# Substitutions in a minibinder against a DUF5666 domain-containing protein

The target was a DUF5666 domain-containing protein from Hyphomicrobiales.

Target sequence: MPAINGTVTRYTLTPRGDVDGLILTDGTEVHFPPHLSTQLVYAVRPSDAVTVRGLKALSVPLVAAVSITNDRSGQTVTDNGPGFGPGPKGPREAGQPMTVQGRVQMALHGPRGDVNGVLIEDGTILRLPPPEAERFVALLAPGQAVTAQGDAITTPMGRVLDVQSIGPSPTQLSFIQRPPGKKGPRP

Starting binder sequence: MSEEERRFLAELERYIIYLEREIRELENSPDYDYKDREELKELKDFYEVLYEEYLRLVRERYRR

The two are predicted to dock like this:
Amino acid sequence: MPAINGTVTRYTLTPRGDVDGLILTDGTEVHFPPHLSTQLVYAVRPSDAVTVRGLKALSVPLVAAVSITNDRSGQTVTDNGPGFGPGPKGPREAGQPMTVQGRVQMALHGPRGDVNGVLIEDGTILRLPPPEAERFVALLAPGQAVTAQGDAITTPMGRVLDVQSIGPSPTQLSFIQRPPGKKGPRP
Amino acid sequence: MSEEERRFLAELERYIIYLEREIRELENSPDYDYKDREELKELKDFYEVLYEEYLRLVRERYRR
């Protein structure tokens, strides 16, 4: 099975502030479900060399990781069943209102390769629904100047903005569209 | 199949089982909001990617 090696540059975060992966120095995203985020941050830090085992996406440099090993310590993060069950989720409280301005460093993707965020040059992660990321695809290209407003969560592992509005400047913002309401009738 | 491949399939199975549990728990959350809906979509996408590959690997093993 495919394994990749790389050096960690930073964590990635969900809109709730949970760590859901890593970015490697070559720009590869390593995606890890957030229920293991505590184990991940305990075992792996920026600048560490890692070996990642998982499934490579077809169209983007992303790996859906099954395990991550810190090459120096030998410590491995993987789902080992109930004894290694869900780690703590991030804060449940709303984030703080924030405006972020900067240039896009790279797009961030979900496990199917659709864009669901960007990394800003200052390390801040912007997260938005994939249909809205597609709507703003030109704005989210590397090098583009972007302004975003929303609710931010900052932790020792990074900063994420749950985007509510976005545009090329503070005076040219468009609102992110989301379906209203709570969970659907759903299965 | 090799011992390494067998280990990988077991890891995928455990991961898939956890995703099924997390999806079920989130679907039944009493404090469900749009962030939960977006998280659920992500978990389901993750589940589908891993499950499809799991099935492919199992089928490849039995094809030989």

The structures and binding effects described here, however plausible, were computed rather than measured.

## Trial 1: N28H

For N28H, predicted binding to the target held steady. Neither asparagine nor histidine made a lasting target contact from this position at the end of binder helix 1, which probably explains the indifference. The starting design remained the current lead.

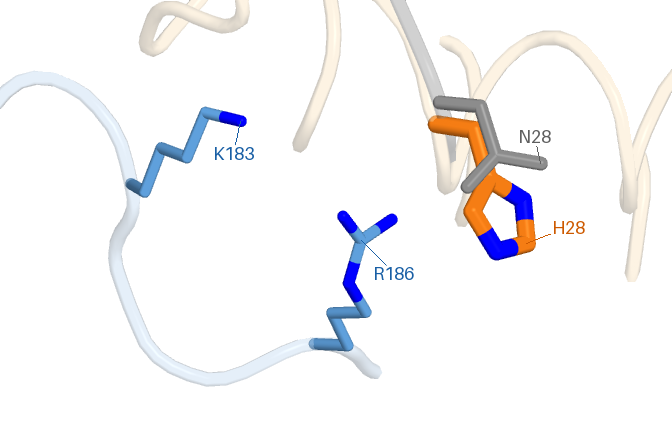
N28H with target K183 and R186, showing the old side chain in gray, the new one in orange and target residues in blue. Only one of the repeated predictions is pictured each time, with dashes for its possible hydrogen bonds; the text goes by what most predictions agree on, which may be fewer bonds.

## Trial 2: E38W

Modelling placed E38W far above the current lead. In helix 2, the glutamate had rested against target P129 and formed a salt bridge with target R178, but it also lay near the negative charge of target D162. Tryptophan instead packed against target T14, P15, N116, R127 and L128. The pose shifted, moving binder Y18 from target H35 onto target N80, G81 and P82.

The broad indole surface and relief from charge repulsion plausibly outweighed the lost salt bridge. E38W was carried forward.

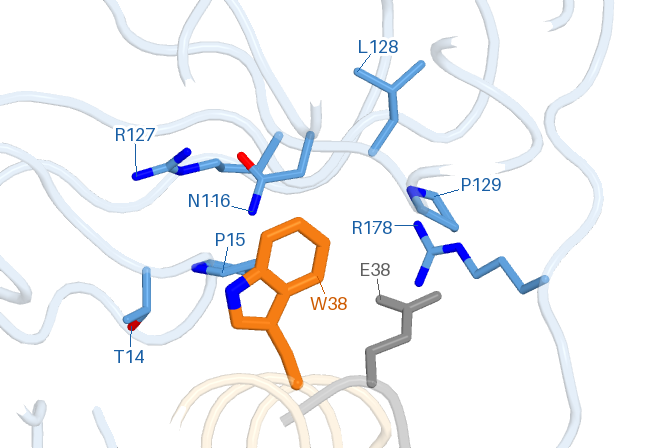
E38W with target T14, P15, N116, R127, L128, P129 and R178.

## Trial 3: L43H/E53F

With L43H/E53F, expected binding moved sharply downward. In helix 2, binder L43 had only grazed target P33 and H35, whereas histidine lay against target P34. Binder position 53 contacted target L55 as either glutamate or phenylalanine.

The pose shifted, and binder Y18 lost target D79, N80 and G81. That displacement may have contributed, but it could not be traced to either substitution alone. Both were discarded.

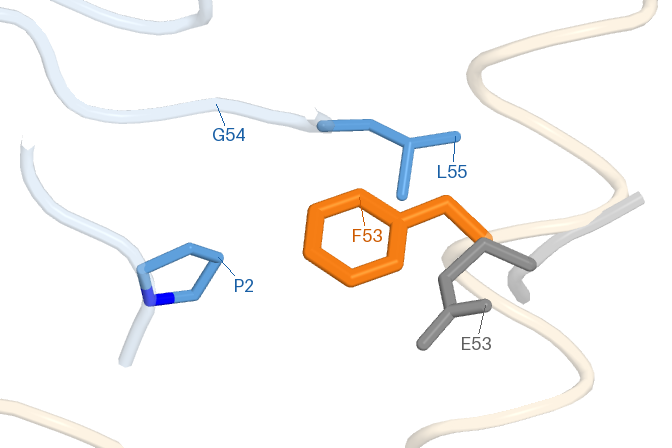
E53F with target P2, G54 and L55.

## Trial 4: Y15W/E42Q

For Y15W/E42Q, computed binding was higher. In helix 1, binder Y15 had touched target V66 and D79 and hydrogen-bonded to the backbone of target A65. Tryptophan kept both packing partners, added target F32, P33, L36 and T78, and hydrogen-bonded to target T78 and the V66 backbone. In helix 2, binder E42 had lain against target H31 and the like-charged D20, while glutamine formed a hydrogen bond with target N116.

Fuller coverage of a largely hydrophobic patch was a plausible benefit, although the two substitutions were not separated. Both joined E38W in the current lead.

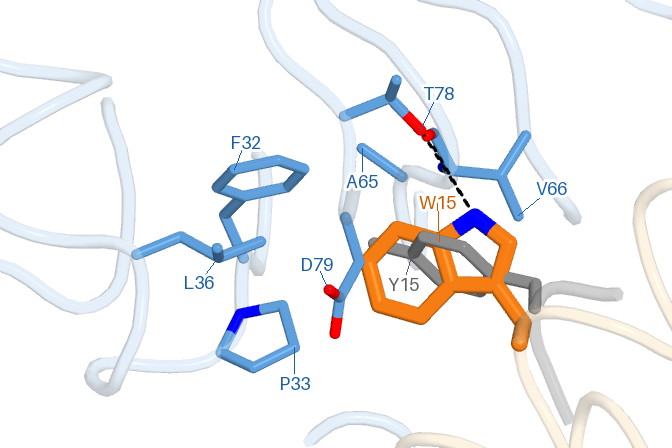
Y15W with target F32, P33, L36, A65, V66, T78 and D79.

## Trial 5: D36P

The prediction put D36P below the current lead. Near the start of helix 2, the aspartate had formed salt bridges with target R16 and R92. Proline merely rested on R16, and binder D33 also lost its bridge to that arginine. Binder E39 gained one, apparently without making up the difference. Proline also lacks a backbone NH and may have altered the first helical turn. It was not retained.

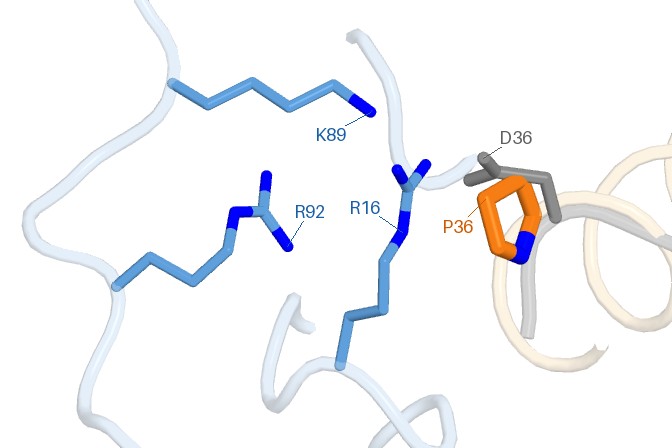
D36P with target R16, K89 and R92.

## Trial 6: Y18G/R21W

The predicted direction of binding for Y18G/R21W was downward. From helix 1, binder Y18 had covered target D79, N80, G81 and P82, while glycine scarcely reached D79. Binder R21 had touched target P82, but tryptophan found no stable partner.

Lost packing on this target loop, or glycine's tendency to loosen helices, could account for the decline, though this trial did not separate the substitutions. The current lead stood.

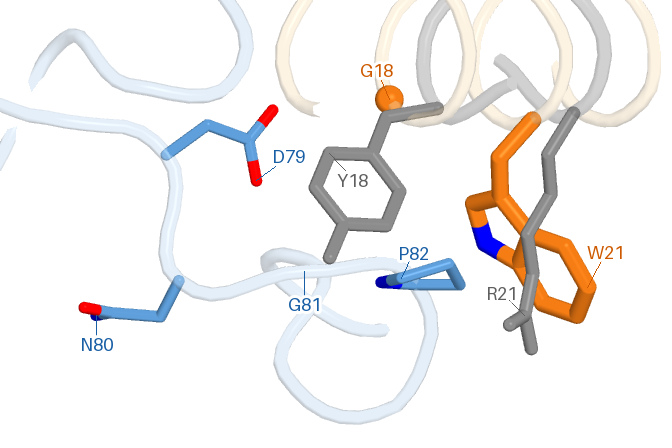
Y18G/R21W with target D79, N80, G81 and P82.

## Trial 7: Q42D

For Q42D, modelled binding was essentially unchanged. This helix 2 position traded its hydrogen bond with target N116 for one with target H31, and gained packing against target P34 and P111. Aspartate also returned a negative charge to the vicinity of target D20 without a net penalty, so a neutral side chain did not appear essential. The current lead kept Q42.

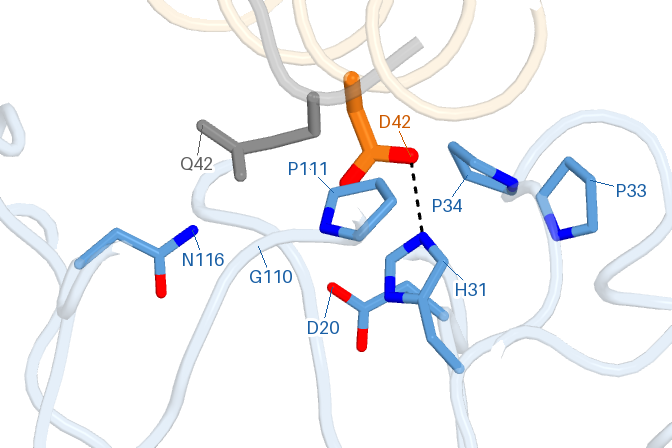
Q42D with target D20, H31, P34, P111 and N116.

## Trial 8: S29G/D36P

Computation ranked S29G/D36P far below the current lead. In the binder's loop, serine had only brushed target R92, and glycine only brushed target K183. Proline again removed the salt bridges to target R16 and R92. The bridges from binder D33 to target R16 and from binder K35 to target D151 also disappeared.

The decline exceeded that of D36P alone, suggesting that glycine added a cost alongside the proline, perhaps through loop flexibility. Neither was kept.

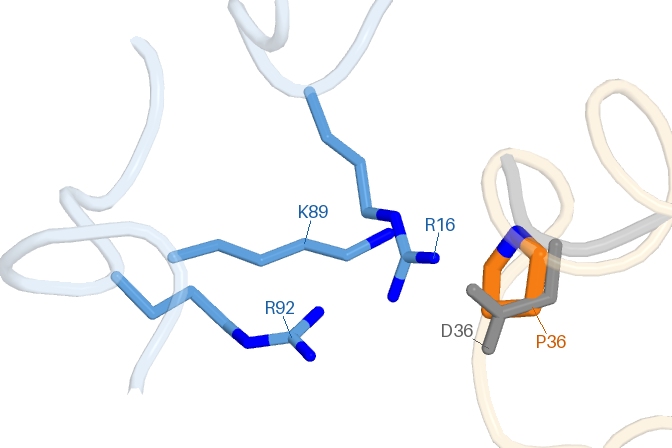
D36P with target R16, K89 and R92.

## Trial 9: E11L/Y51R

With E11L/Y51R, expected binding showed no clear movement. In helix 1, leucine preserved the glutamate's contact with target V66 but gave up its salt bridge to target R53. Binder position 51, in helix 2, had no persistent target contact in either form. The bridge therefore seemed dispensable, at least in this pairing. The current lead was unchanged.

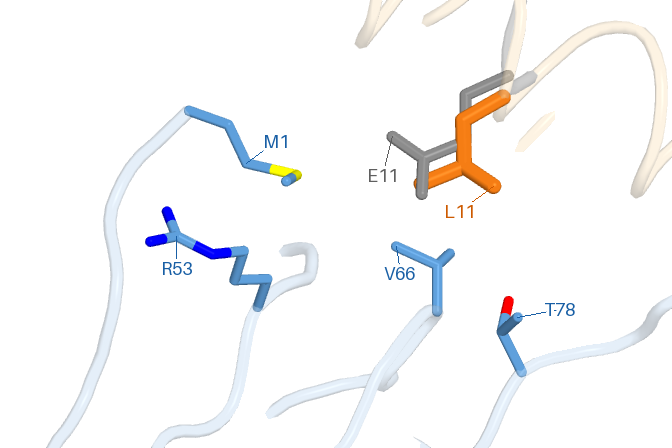
E11L with target M1, R53, V66 and T78.

## Trial 10: R21W/V49L

For R21W/V49L, predicted binding was steady. Here tryptophan lay against target P82, as arginine had. In helix 2, binder V49 had contacted target L55 and R112, whereas leucine kept only L55, and binder E48 lost its salt bridge to target R112. Continued nonpolar contact at both sites may have been sufficient. The pair was not adopted.

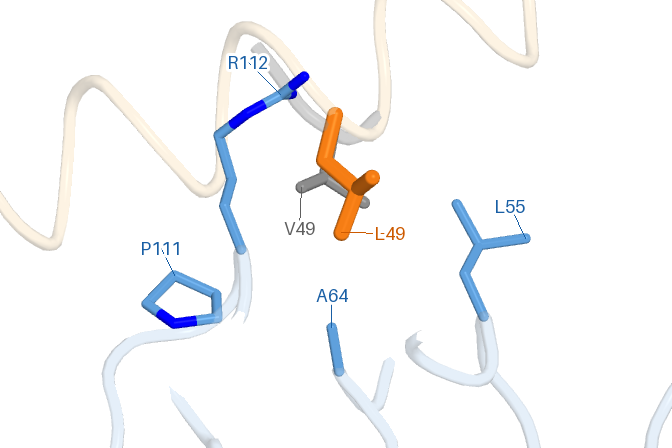
V49L with target L55, A64, P111 and R112.

## Trial 11: F46W

Modelling put F46W far beneath the current lead. From the middle of helix 2, phenylalanine had nestled among target H31, P33, A64, A65 and P111. Tryptophan kept all of these and added target F32, but binder W15 lost its packing against target T78, binder R21 left target P82, and binder K35 lost its bridge to target D151.

The larger ring may have overfilled a snug site and disturbed the fit elsewhere. F46 was retained.

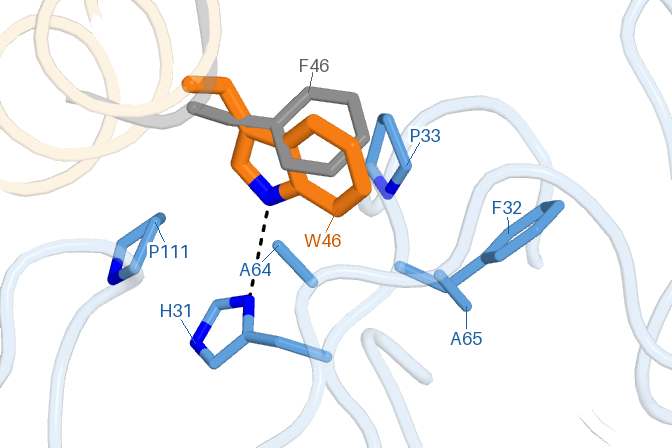
F46W with target H31, F32, P33, A64, A65 and P111.

## Trial 12: R21W/P30G

R21W/P30G moved computed binding in neither direction. Tryptophan again preserved the contact with target P82. In the binder's loop, proline had lacked a stable partner, and glycine made only glancing contact with target K183. Neither was carried forward. The repeated tolerance of R21W suggested, without proving it, that Y18G had been the costly substitution in trial 6.

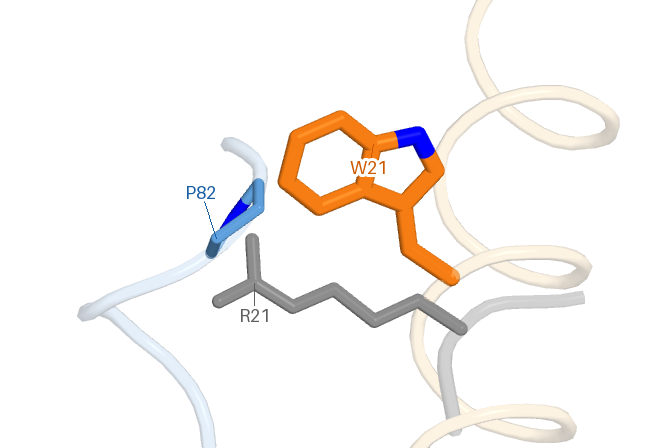
R21W with target P82.

## Trial 13: L50Y

For L50Y, predicted binding was lower. In helix 2, leucine had touched only target V66. Tyrosine also reached target L55, A64 and A65 and hydrogen-bonded to the A65 backbone, while binder R21 lost target P82. These mostly richer contacts did not explain the decline, although crowding or the cost of burying a hydroxyl was possible. The current lead kept L50.

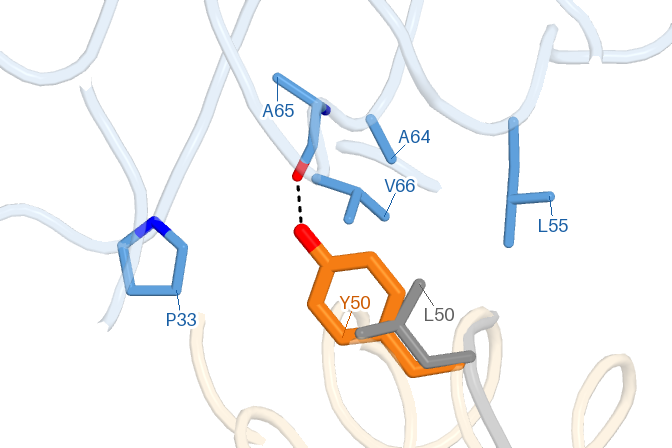
L50Y with target P33, L55, A64, A65 and V66.

## Trial 14: V49A

The prediction ranked V49A below the current lead. Valine had packed from helix 2 against target L55 and R112, both of which alanine hardly reached. Since leucine had been tolerated in trial 10, the position appeared to need enough aliphatic bulk to meet target L55. V49 stayed.

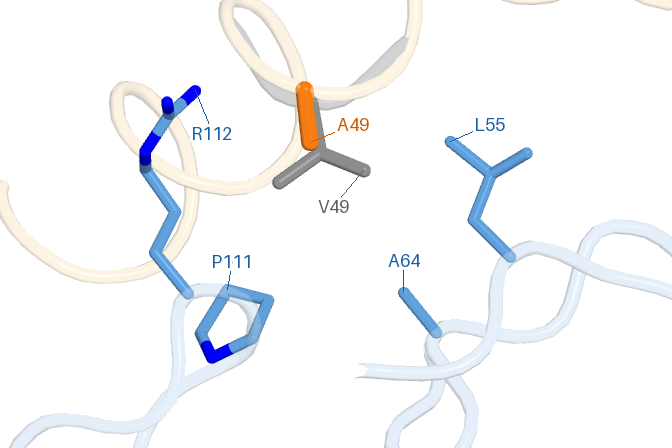
V49A with target L55, A64, P111 and R112.

## Trial 15: D36Q/D45Y

With D36Q/D45Y, expected binding went steeply downward. In helix 2, binder D36 had paired with target R16 and R92, and binder D45 had lain against target P111 and R112, near the like-charged target D114. The variant could not be placed reliably on the target, so its new contacts were unknown. Losing the charge at binder position 36 may have mattered, but so may the bulk of tyrosine. Both substitutions were dropped.

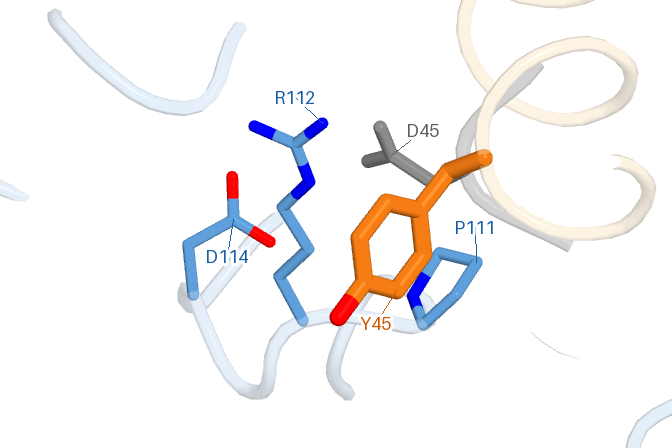
D45Y with target P111, R112 and D114.

## Trial 16: E22D

For E22D, modelled binding stayed level. In helix 1, glutamate had rested against target H35. Aspartate kept that contact and added a hydrogen bond to the histidine, but its charge lay near target D79. The two effects may have cancelled, and the current lead remained in place.

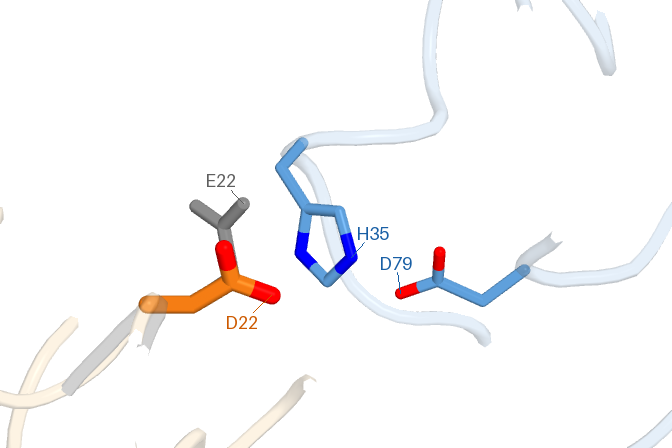
E22D with target H35 and D79.

## Final design and target preferences

The best design carried Y15W/E38W/E42Q. Its predicted binding was far better than that of the starting design, and its interface was modelled with confidence.

Final binder sequence: MSEEERRFLAELERWIIYLEREIRELENSPDYDYKDRWELKQLKDFYEVLYEEYLRLVRERYRR

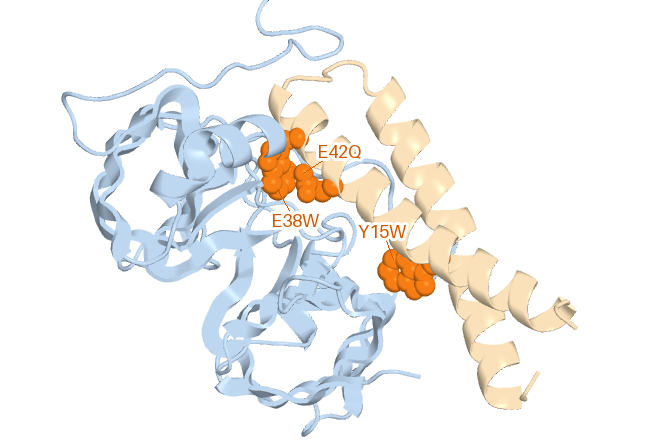
The final complex, with the target in pale blue, the binder in pale orange and the Y15W/E38W/E42Q side chains as orange spheres.

The predictions favored aromatic side chains sized to their sites. The clearest case was binder W38, against target T14, P15, N116 and R127. Binder W15, introduced together with Q42, covered the patch around target F32, L36 and V66. Binder Y18 lay along the target loop from D79 to P82, and binder F46 fitted among target H31, P33, A64, A65 and P111.

Around these rings, the predictions favored medium-sized aliphatic residues at binder positions 49 and 50, facing target L55 and V66, and aspartate at binder position 36, facing target R16 and R92. Binder positions 11, 21, 22, 28, 30 and 51 accepted the alternatives tried in at least one variant, and position 42 took glutamine or aspartate about equally well.

The substitutions to avoid, by prediction, were proline at binder position 36, tryptophan at 46, alanine at 49 and tyrosine at 50, along with the pairs Y18G/R21W, L43H/E53F, S29G/D36P and D36Q/D45Y. At positions 46 and 50, larger side chains touched more of the target yet lowered predicted binding, so fit appeared to matter more than added contact.